Target, a CopG family ribbon-helix-helix protein (possibly a single domain of it): MKKIIEGRVYNTETAKLLGEYSYSNRTDINYYSEKLYRTKSGAYFLYGEGGPASRYSKQVEQNRWTGGEEIRAMSPQGARAWAEEHLDADKYAEIFGEPEEAGDERVALNLTISAATKAKLEKMREDTGKSMSQIVEDMILAE

Starting design, a 90-residue helical minibinder: GPSNKEAFKNYLANNPDDLLAFYEEKAEYFLEDSGKDEKALKEYLKIGKEMVEAFKKAGKDKKKQEKIFKKYSDKLNKLYKEAVAKAKAQ

The predicted pose of the binder on its target:
């Protein structure tokens, strides 16, 4: 299947298949199947198909529905979320690399503090060899 | 508005003869996947007919319609899995 989205081509025949998931089987009214792809330039997209009781349902007349298919462009974050939900850990790691072990998330923190407070933190960094981030974390976690 | 999924399920619950046509259309896939298990296919189609009769008795009662979809979908899926597993064991 080939689709143009915002001036860009997505084609299941030329893109790399990364992983797939199927809900139930082809005799189930609720059946659907999804395939995650990556284009040669590194863009992610999802190809989905399913029956008339799936999200891929198409209305063809006032009281008639069929199965359908679609392509959705995906952000890297969306592709990872889909893979987390539908693929096992080994397949996820094959696509995206081994994720970090569960632990504290690292985030940026922007602060405005007194010159005296900053000078104390700088002295602690010199005395301990730790980063300022590590010093702050150690102080908070000691409580 | 309702999704196509919701509209389709609502239509079938109120027009149950079209639901039977759906399961009859899928009979070929059931037979292929079960390794041509004719006895299992007969039970599959029988459960499909029972589901149709249940919808006819429920009328427009949405709560009963939802229970019927769940009950018979579970029965059909269990039968399918058992038939496929039996075929793979042979």
């Amino acid at each position: 299947m080939k689709k143009i989205i915002e001036g860009r081509v997505y084609n299941t025949e030329t893109a790399k298949l990364l992983g797939e998931y199927s809900y139930s089987n082809r005799t189930d009214i609720n059946y659907y199947s999804e395939k995650l792809y990556r284009t040669k330039s590194g863009a992610y997209f999802l190809y989905g198909e399913g029956g008339p009781a799936s999200r891929y349902s198409k209305q063809v007349e006032q009281n008639r529905w069929t199965g359908g298919e679609e392509i959705r462009a995906m952000s890297p974050q969306g592709a990872r979320a889909w893979a987390e939900e539908h693929l096992d850990a080994d397949k996820y790691a094959e696509i995206f690399g081994e994720p970090e072990e569960a632990g504290d998330e690292r985030v940026a923190l922007n602060l405005t503090i007194s010159a005296a407070t900053k000078a104390k933190l700088e002295k602690m960094r010199e005395d301990t060899g730790k980063s300022m981030s590590q010093i702050v974390e150690d102080m908070i976690l000691a409580e | 508005g309702p999704s196509n999924k919701e509209a389709f399920k609502n239509y079938l619950a109120n027009n149950p003869d079209d639901l039977l046509a759906f399961y009859e259309e899928k009979a070929e896939y059931f037979l292929e996947d079960s390794g041509k298990d004719e006895k299992a296919l007969k039970e599959y189609l029988k459960i499909g007919k029972e589901m149709v009769e249940a919808f006819k008795k429920a009328g427009k009662d949405k709560k009963k319609q939802e229970k019927i979809f769940k009950k018979y979908s579970d029965k059909l899926n269990k039968l399918y899995k058992e038939a496929v597993a039996k075929a793979k064991a042979q």

The site on the target comprised a loop from Ser24 to Asn30, a second loop around Pro52 and Ala53, and neighboring strand residues including Arg64 and Trp65. The binder's first helix lay against the second loop and Trp65, while its other helices mainly met the first loop. All structures were computed, and every effect on binding described here came from a calculated interface score, not an experiment.

Step 1 introduced p.Glu32Val in the binder's second helix, where the glutamate formed a salt bridge with target Arg26. Predicted binding was essentially unchanged. Valine only grazed the arginine, suggesting that the charge pair contributed little, and the starting design remained the current lead.

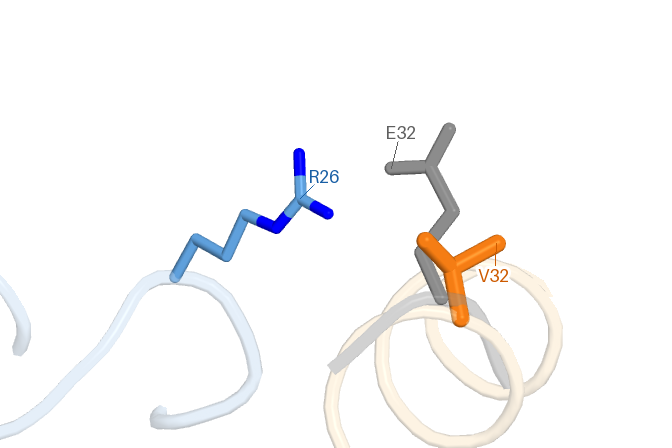
The p.Glu32Val mutation beside target Arg26, with the old side chain gray, the new one orange and target residues blue. Here and below, any dashes link polar atoms that lie close in one sampled model; a bond that most other predictions lack is treated as absent in the text.

Step 2 combined p.Phe8Met + p.Tyr29Lys. Phe8, in the first helix, rested against target Ile29, Pro52, Ala53 and Trp65, while Tyr29, in the second, lay against target Arg26. The pair was predicted to diminish binding, and the model could not place the binder reliably. Losing either ring, or bringing a positive lysine near the arginine, could have been responsible.

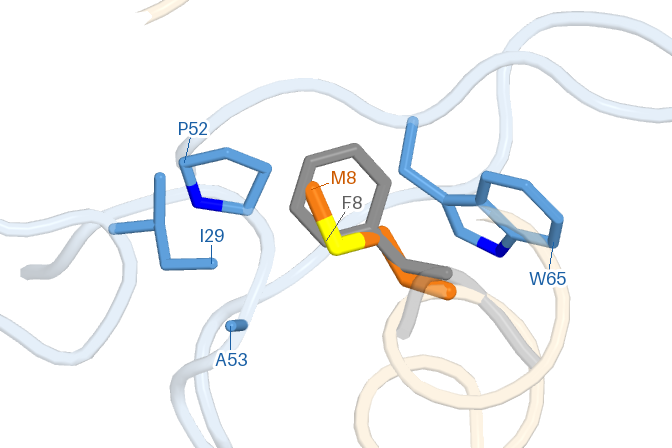
The p.Phe8Met mutation with target Ile29, Pro52, Ala53 and Trp65.

Step 3 replaced the glutamate paired with target Arg26 by a neutral amide, p.Glu32Asn. The score rated this level with the current lead. Asn32 made no lasting contact, binder Asp33 also lost its salt bridge to Arg26, and binder Phe69 gained contact with target Ile29. Both acids appeared able to let go of the arginine at little cost.

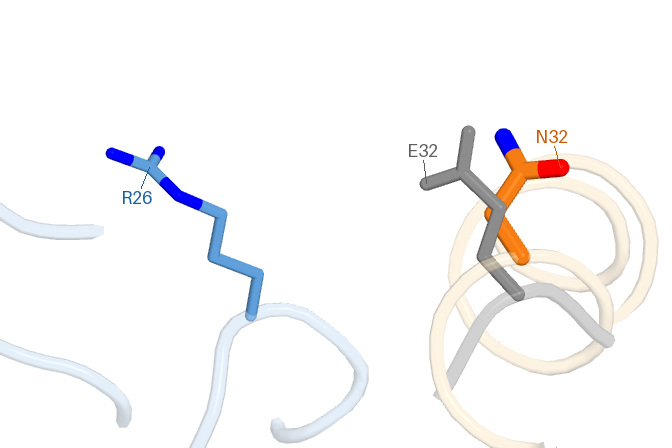
The p.Glu32Asn mutation beside target Arg26.

In step 4, p.Tyr11His altered a first-helix residue that lay against target Asn63 and Trp65. By the model, the variant was about as likely to bind. Histidine kept the same partners, and binder Tyr44 gained a hydrogen bond to target Thr27. A smaller aromatic ring seemed sufficient here, but the mutation was not carried forward.

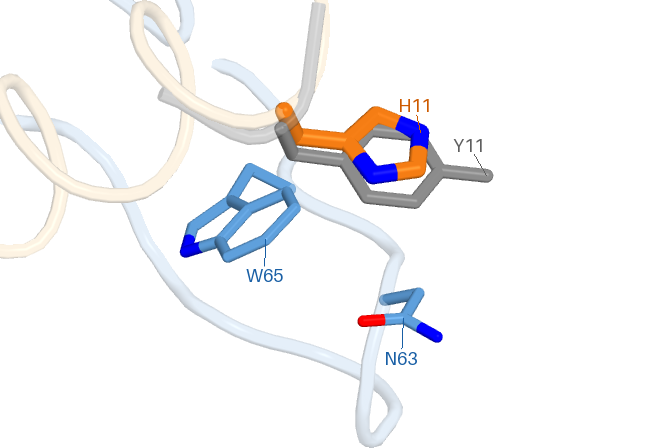
The p.Tyr11His mutation with target Asn63 and Trp65.

Step 5 made p.Phe8Val, exchanging the ring set among target Ile29, Pro52, Ala53 and Trp65. The variant was inferior by the score and had no dependable docked position. A short, branched side chain probably could not span the nonpolar surface that phenylalanine covered.

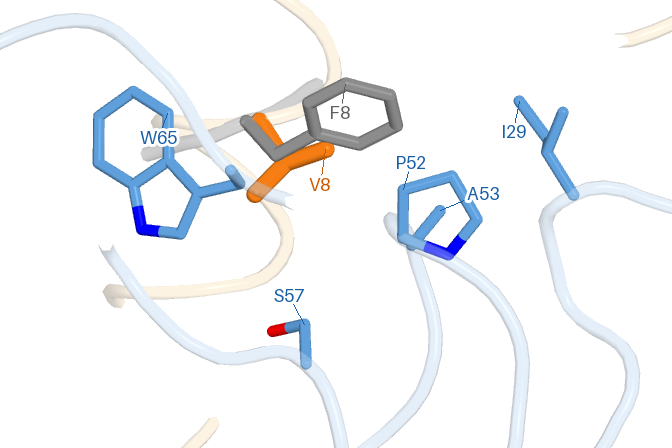
The p.Phe8Val mutation with target Ile29, Pro52, Ala53, Ser57 and Trp65.

Step 6, p.Glu32Leu, put a hydrophobic residue in place of the acid bridging to target Arg26. It was predicted neither to improve nor to impair binding. Leucine found no consistent partner, so the position apparently offered no useful nonpolar surface within reach.

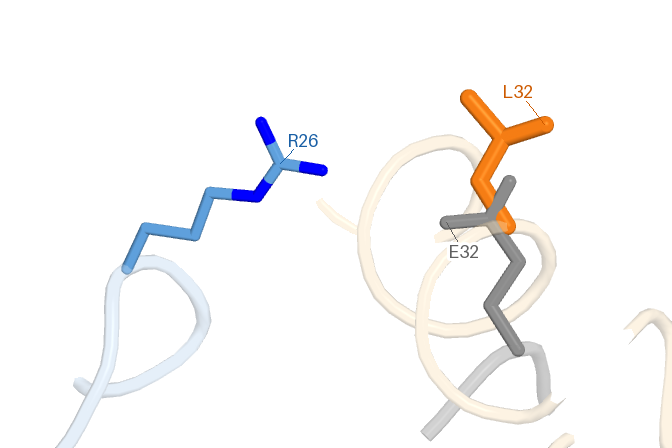
The p.Glu32Leu mutation beside target Arg26.

Step 7 paired p.Leu12Phe + p.Tyr44Leu. Leu12, in the first helix, just brushed target Ile29; Tyr44, in the third, leaned on target Thr27 and hydrogen-bonded to its backbone. Together the mutations were predicted to impair binding severely, and no trustworthy complex emerged. Leucine could not supply the tyrosine's hydrogen bond, and the added ring may have crowded the first helix, but this step could not separate those effects.

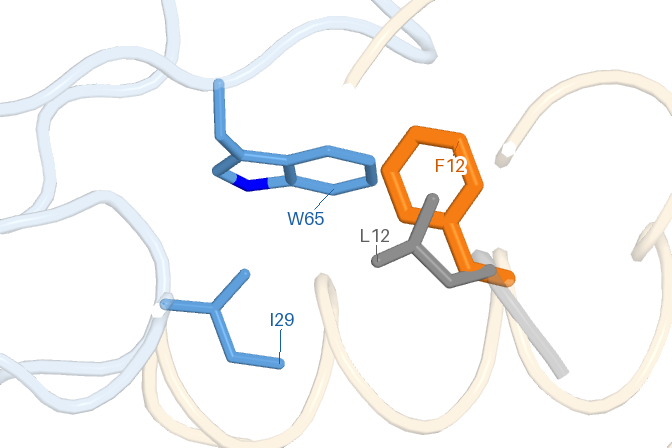
The p.Leu12Phe mutation with target Ile29 and Trp65.

With p.Phe8Asp, step 8 placed an acid where the binder's ring had met target Ile29, Pro52, Ala53 and Trp65. The design was far less likely to bind, by the model, which found no convincing arrangement for it. Beyond the lost packing, burying a carboxylate against nonpolar residues would mean stripping away its water without compensation, a plausible reason for a larger penalty than valine's.

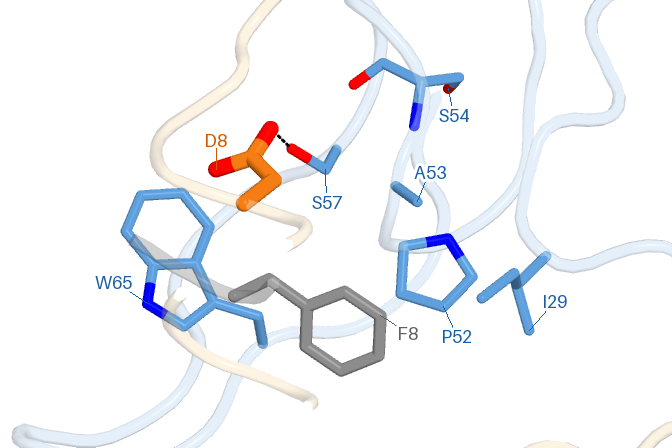
The p.Phe8Asp mutation with target Ile29, Pro52, Ala53, Ser54, Ser57 and Trp65.

Step 9 applied p.Tyr23Asn to the binder's second helix, where the tyrosine made only glancing contact with target Thr27. The two designs were comparable by the score. Asparagine stayed clear of the target, and binder Tyr44 lost its hydrogen bond to the Thr27 backbone. Neither that bond nor the ring at position 23 looked essential.

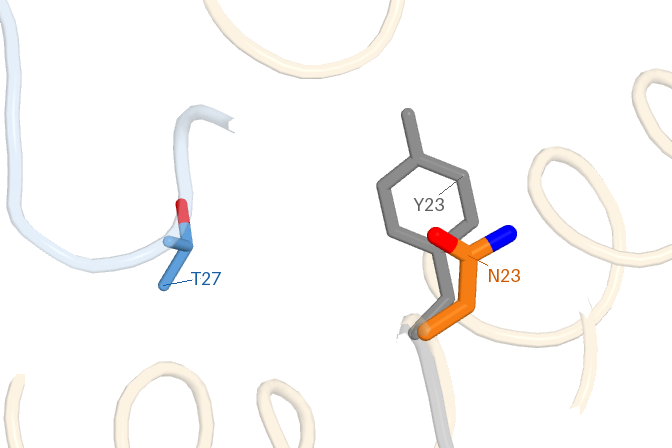
The p.Tyr23Asn mutation beside target Thr27.

Step 10 brought together p.Asn4Lys + p.Phe22Glu. Asn4, early in the first helix, hydrogen-bonded to the backbone of target Ser57 and touched Trp65; Phe22, in the second helix, covered target Ile29 and Pro52. This combination was predicted to diminish binding and left the binder's placement uncertain. A longer lysine may have disrupted the backbone bond, or glutamate may have suited the nonpolar patch poorly; neither was tested alone.

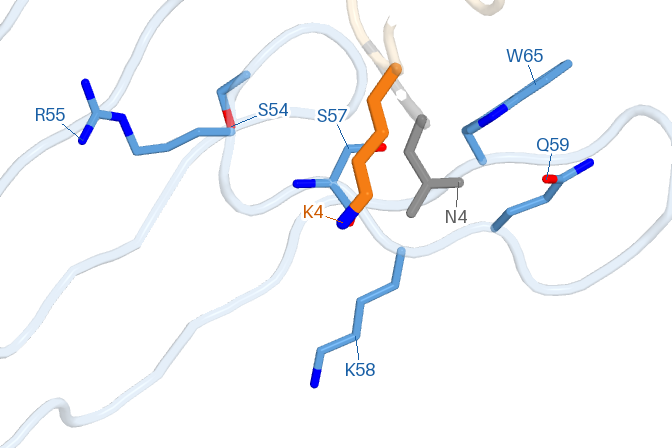
The p.Asn4Lys mutation with target Ser54, Arg55, Ser57, Lys58, Gln59 and Trp65.

Step 11 took p.Leu12Phe by itself, enlarging the residue that skimmed target Ile29. It was inferior by the score, with no reliable binding geometry. The space may have been too tight for a rigid ring. Because the loss was smaller than in step 7, p.Tyr44Leu had probably added to the damage there.

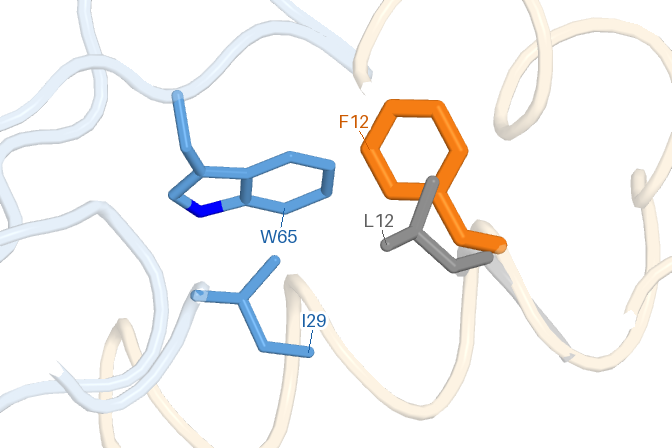
The p.Leu12Phe mutation with target Ile29 and Trp65.

In step 12, p.Asp33Ile replaced the other second-helix acid that formed a salt bridge with target Arg26. Predicted binding held about steady, and the starting design was still the current lead. Ile33 had no stable contact, and binder Glu32 also released Arg26. Binder Tyr29 and Phe30 settled onto target Thr27, and Phe22 onto target Asp28, while binder Tyr44 and Asn77 lost hydrogen bonds to the same loop. New packing seemed roughly to offset the polar losses.

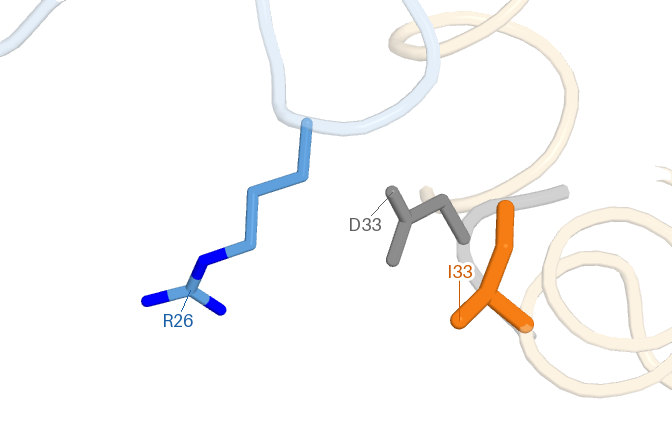
The p.Asp33Ile mutation beside target Arg26.

Step 13, p.Glu32Met, swapped the glutamate bridging to target Arg26 for a flexible, uncharged chain. The model judged it no more or less likely to bind. Methionine scarcely reached the arginine, reinforcing the impression that position 32 was peripheral.

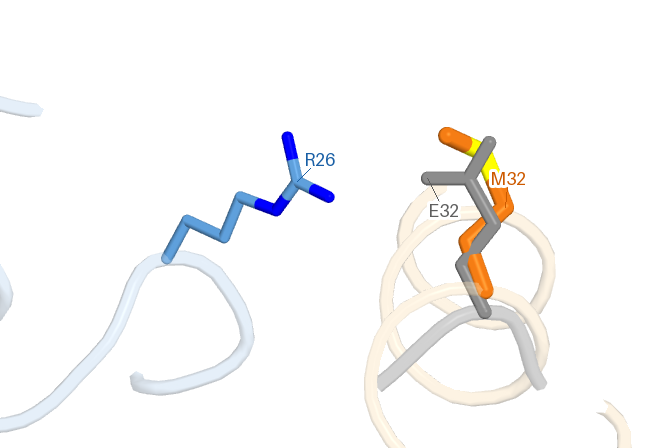
The p.Glu32Met mutation beside target Arg26.

Step 14 tested p.Phe8Leu at the binder's contact with target Ile29, Pro52, Ala53 and Trp65. The mutation was predicted to impair binding, and the complex could not be modelled with confidence. As valine had also fallen short, hydrophobicity alone seemed insufficient; the patch probably needed the breadth and flat face of an aromatic ring.

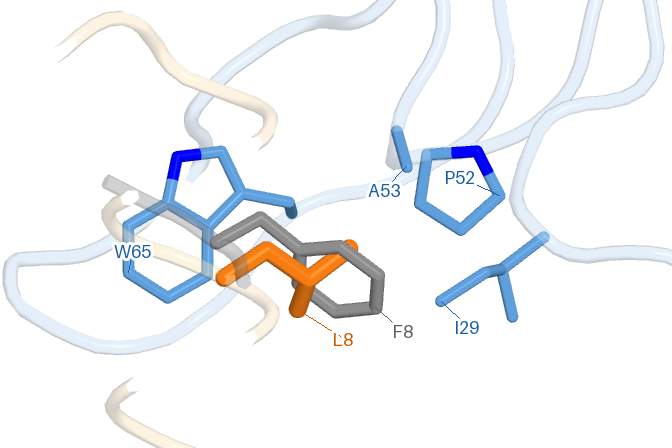
The p.Phe8Leu mutation with target Ile29, Pro52, Ala53 and Trp65.

Step 15 joined two second-helix mutations, p.Phe22Tyr + p.Asp33Asn. Phe22 had rested on target Ile29 and Pro52, and Asp33 had paired with target Arg26. The pair was predicted to boost binding and became the current lead. Tyr22 stayed on Pro52 and added a hydrogen bond to the backbone of target Trp65, whereas Asn33 had no persistent partner. Binder Tyr29 and Phe30 moved onto target Thr27, and binder Tyr23 onto target Ile29. The salt bridge from binder Glu32 disappeared, as did a hydrogen bond between binder Lys9 and target Asn30. The new hydroxyl and the closer packing could each have helped, and credit could not be divided.

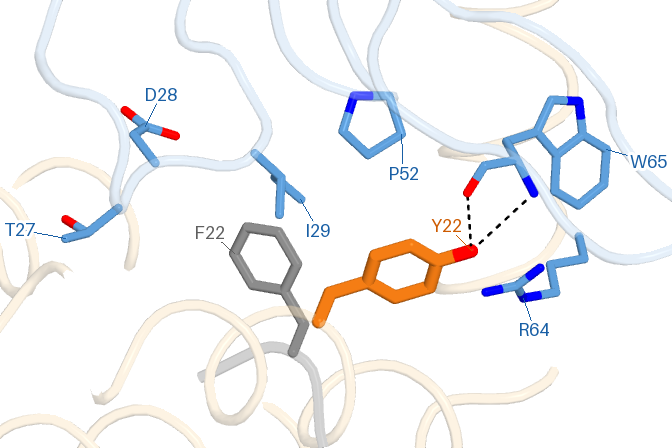
The p.Phe22Tyr mutation with target Thr27, Asp28, Ile29, Pro52, Arg64 and Trp65.

Step 16 reversed a charge in the first helix with p.Lys5Glu, where the lysine had lain against target Ala53 and Ser54. The variant was far superior by the score and took over as the current lead. Glu5 kept those contacts, extended to target Arg55 and hydrogen-bonded to its backbone. Binder Ser73 switched its hydrogen bond from target Asn30 to target Tyr23, while binder Asn4 lost contact with Trp65 and Tyr44 lost a hydrogen bond to Thr27. A carboxylate can accept a bond from a backbone NH, which lysine cannot, and probably suited the positive surroundings of Arg55 and Lys58 better, although no salt bridge appeared.

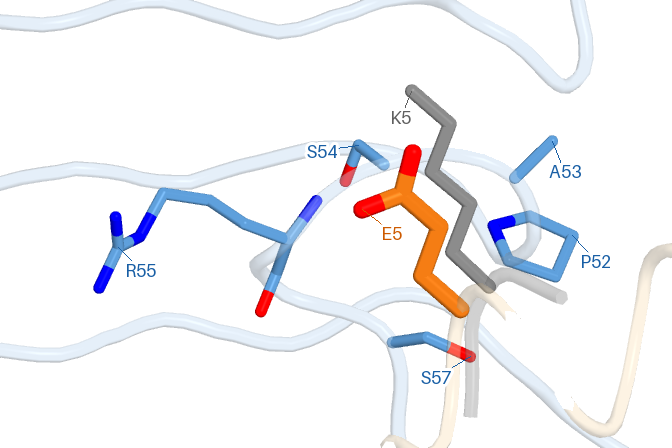
The p.Lys5Glu mutation with target Pro52, Ala53, Ser54, Arg55 and Ser57.

Step 17, p.Asn33Asp, restored the original acid at a position where asparagine made no regular target contact. It was predicted to diminish binding sharply and was not kept. Binder Asp33 and Glu32 both regained salt bridges to target Arg26, and Asn4 touched Trp65 again. However, binder Glu5 lost its bond to the Arg55 backbone, Tyr29 left Thr27, and Ser73 lost its bond to target Tyr23. Engaging Arg26 may have shifted the binder away from more valuable contacts. Since replacing Asp33 with isoleucine had been neutral in the starting design, the penalty probably depended on the other mutations present.

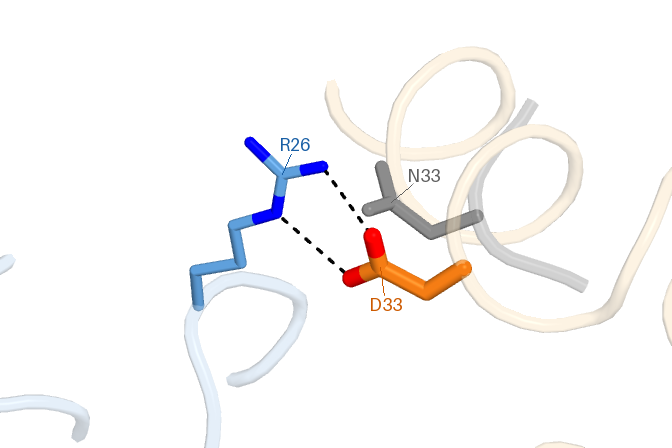
The p.Asn33Asp mutation beside target Arg26.

Step 18 made p.Leu12Ile, changing the branching of the residue that lightly touched target Ile29. This design was more likely to bind, by the model, and became the current lead. Ile12 had no sustained target contact, so contacts did not explain the gain. Given the result with phenylalanine, a compact side chain here may have let the first helix seat better.

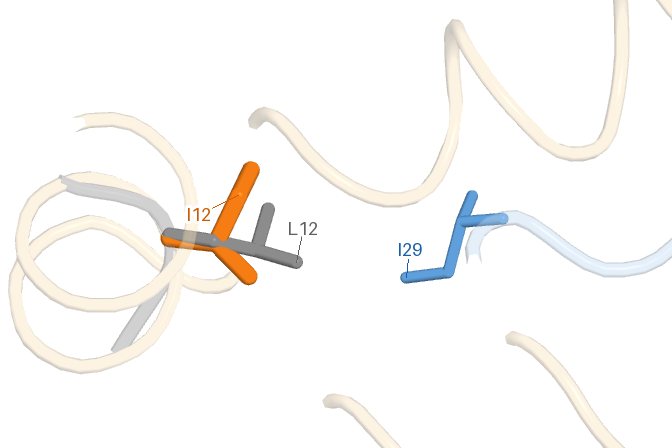
The p.Leu12Ile mutation beside target Ile29.

The best design overall carried p.Lys5Glu + p.Leu12Ile + p.Phe22Tyr + p.Asp33Asn. It was far superior to the starting design by the score, and its interface was predicted with confidence.

Final design: GPSNEEAFKNYIANNPDDLLAYYEEKAEYFLENSGKDEKALKEYLKIGKEMVEAFKKAGKDKKKQEKIFKKYSDKLNKLYKEAVAKAKAQ

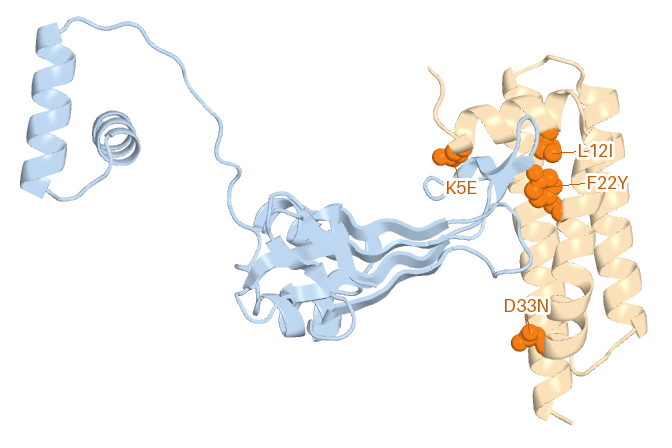
The final complex, with the target pale blue, the binder pale orange and side chains that differ from the start as orange spheres.

The predictions favored a binder anchored by phenylalanine at position 8, against target Ile29, Pro52, Ala53 and Trp65, where aliphatic and acidic replacements fared poorly. Nearby, they preferred glutamate at 5 to reach the target's Arg55 backbone, accepted tyrosine or histidine at 11, and favored isoleucine at 12 while penalizing phenylalanine. Tyrosine at 22 combined nonpolar packing with a bond to the target's Trp65 backbone, though its benefit was seen only alongside p.Asp33Asn. Binder Asn4 at target Ser57, and Tyr29 and Tyr44 around target Thr27, looked worth keeping, on the weaker evidence of paired mutations. The final model also set the fourth helix against the target's first loop and paired binder Glu25 with target Arg64, contacts that no mutation probed directly. Salt bridges to target Arg26 earned no evident reward: position 32 tolerated every substitution tried, and once Glu5 and Tyr22 were present, the predictions strongly favored neutral asparagine at 33, making aspartate there a residue to avoid.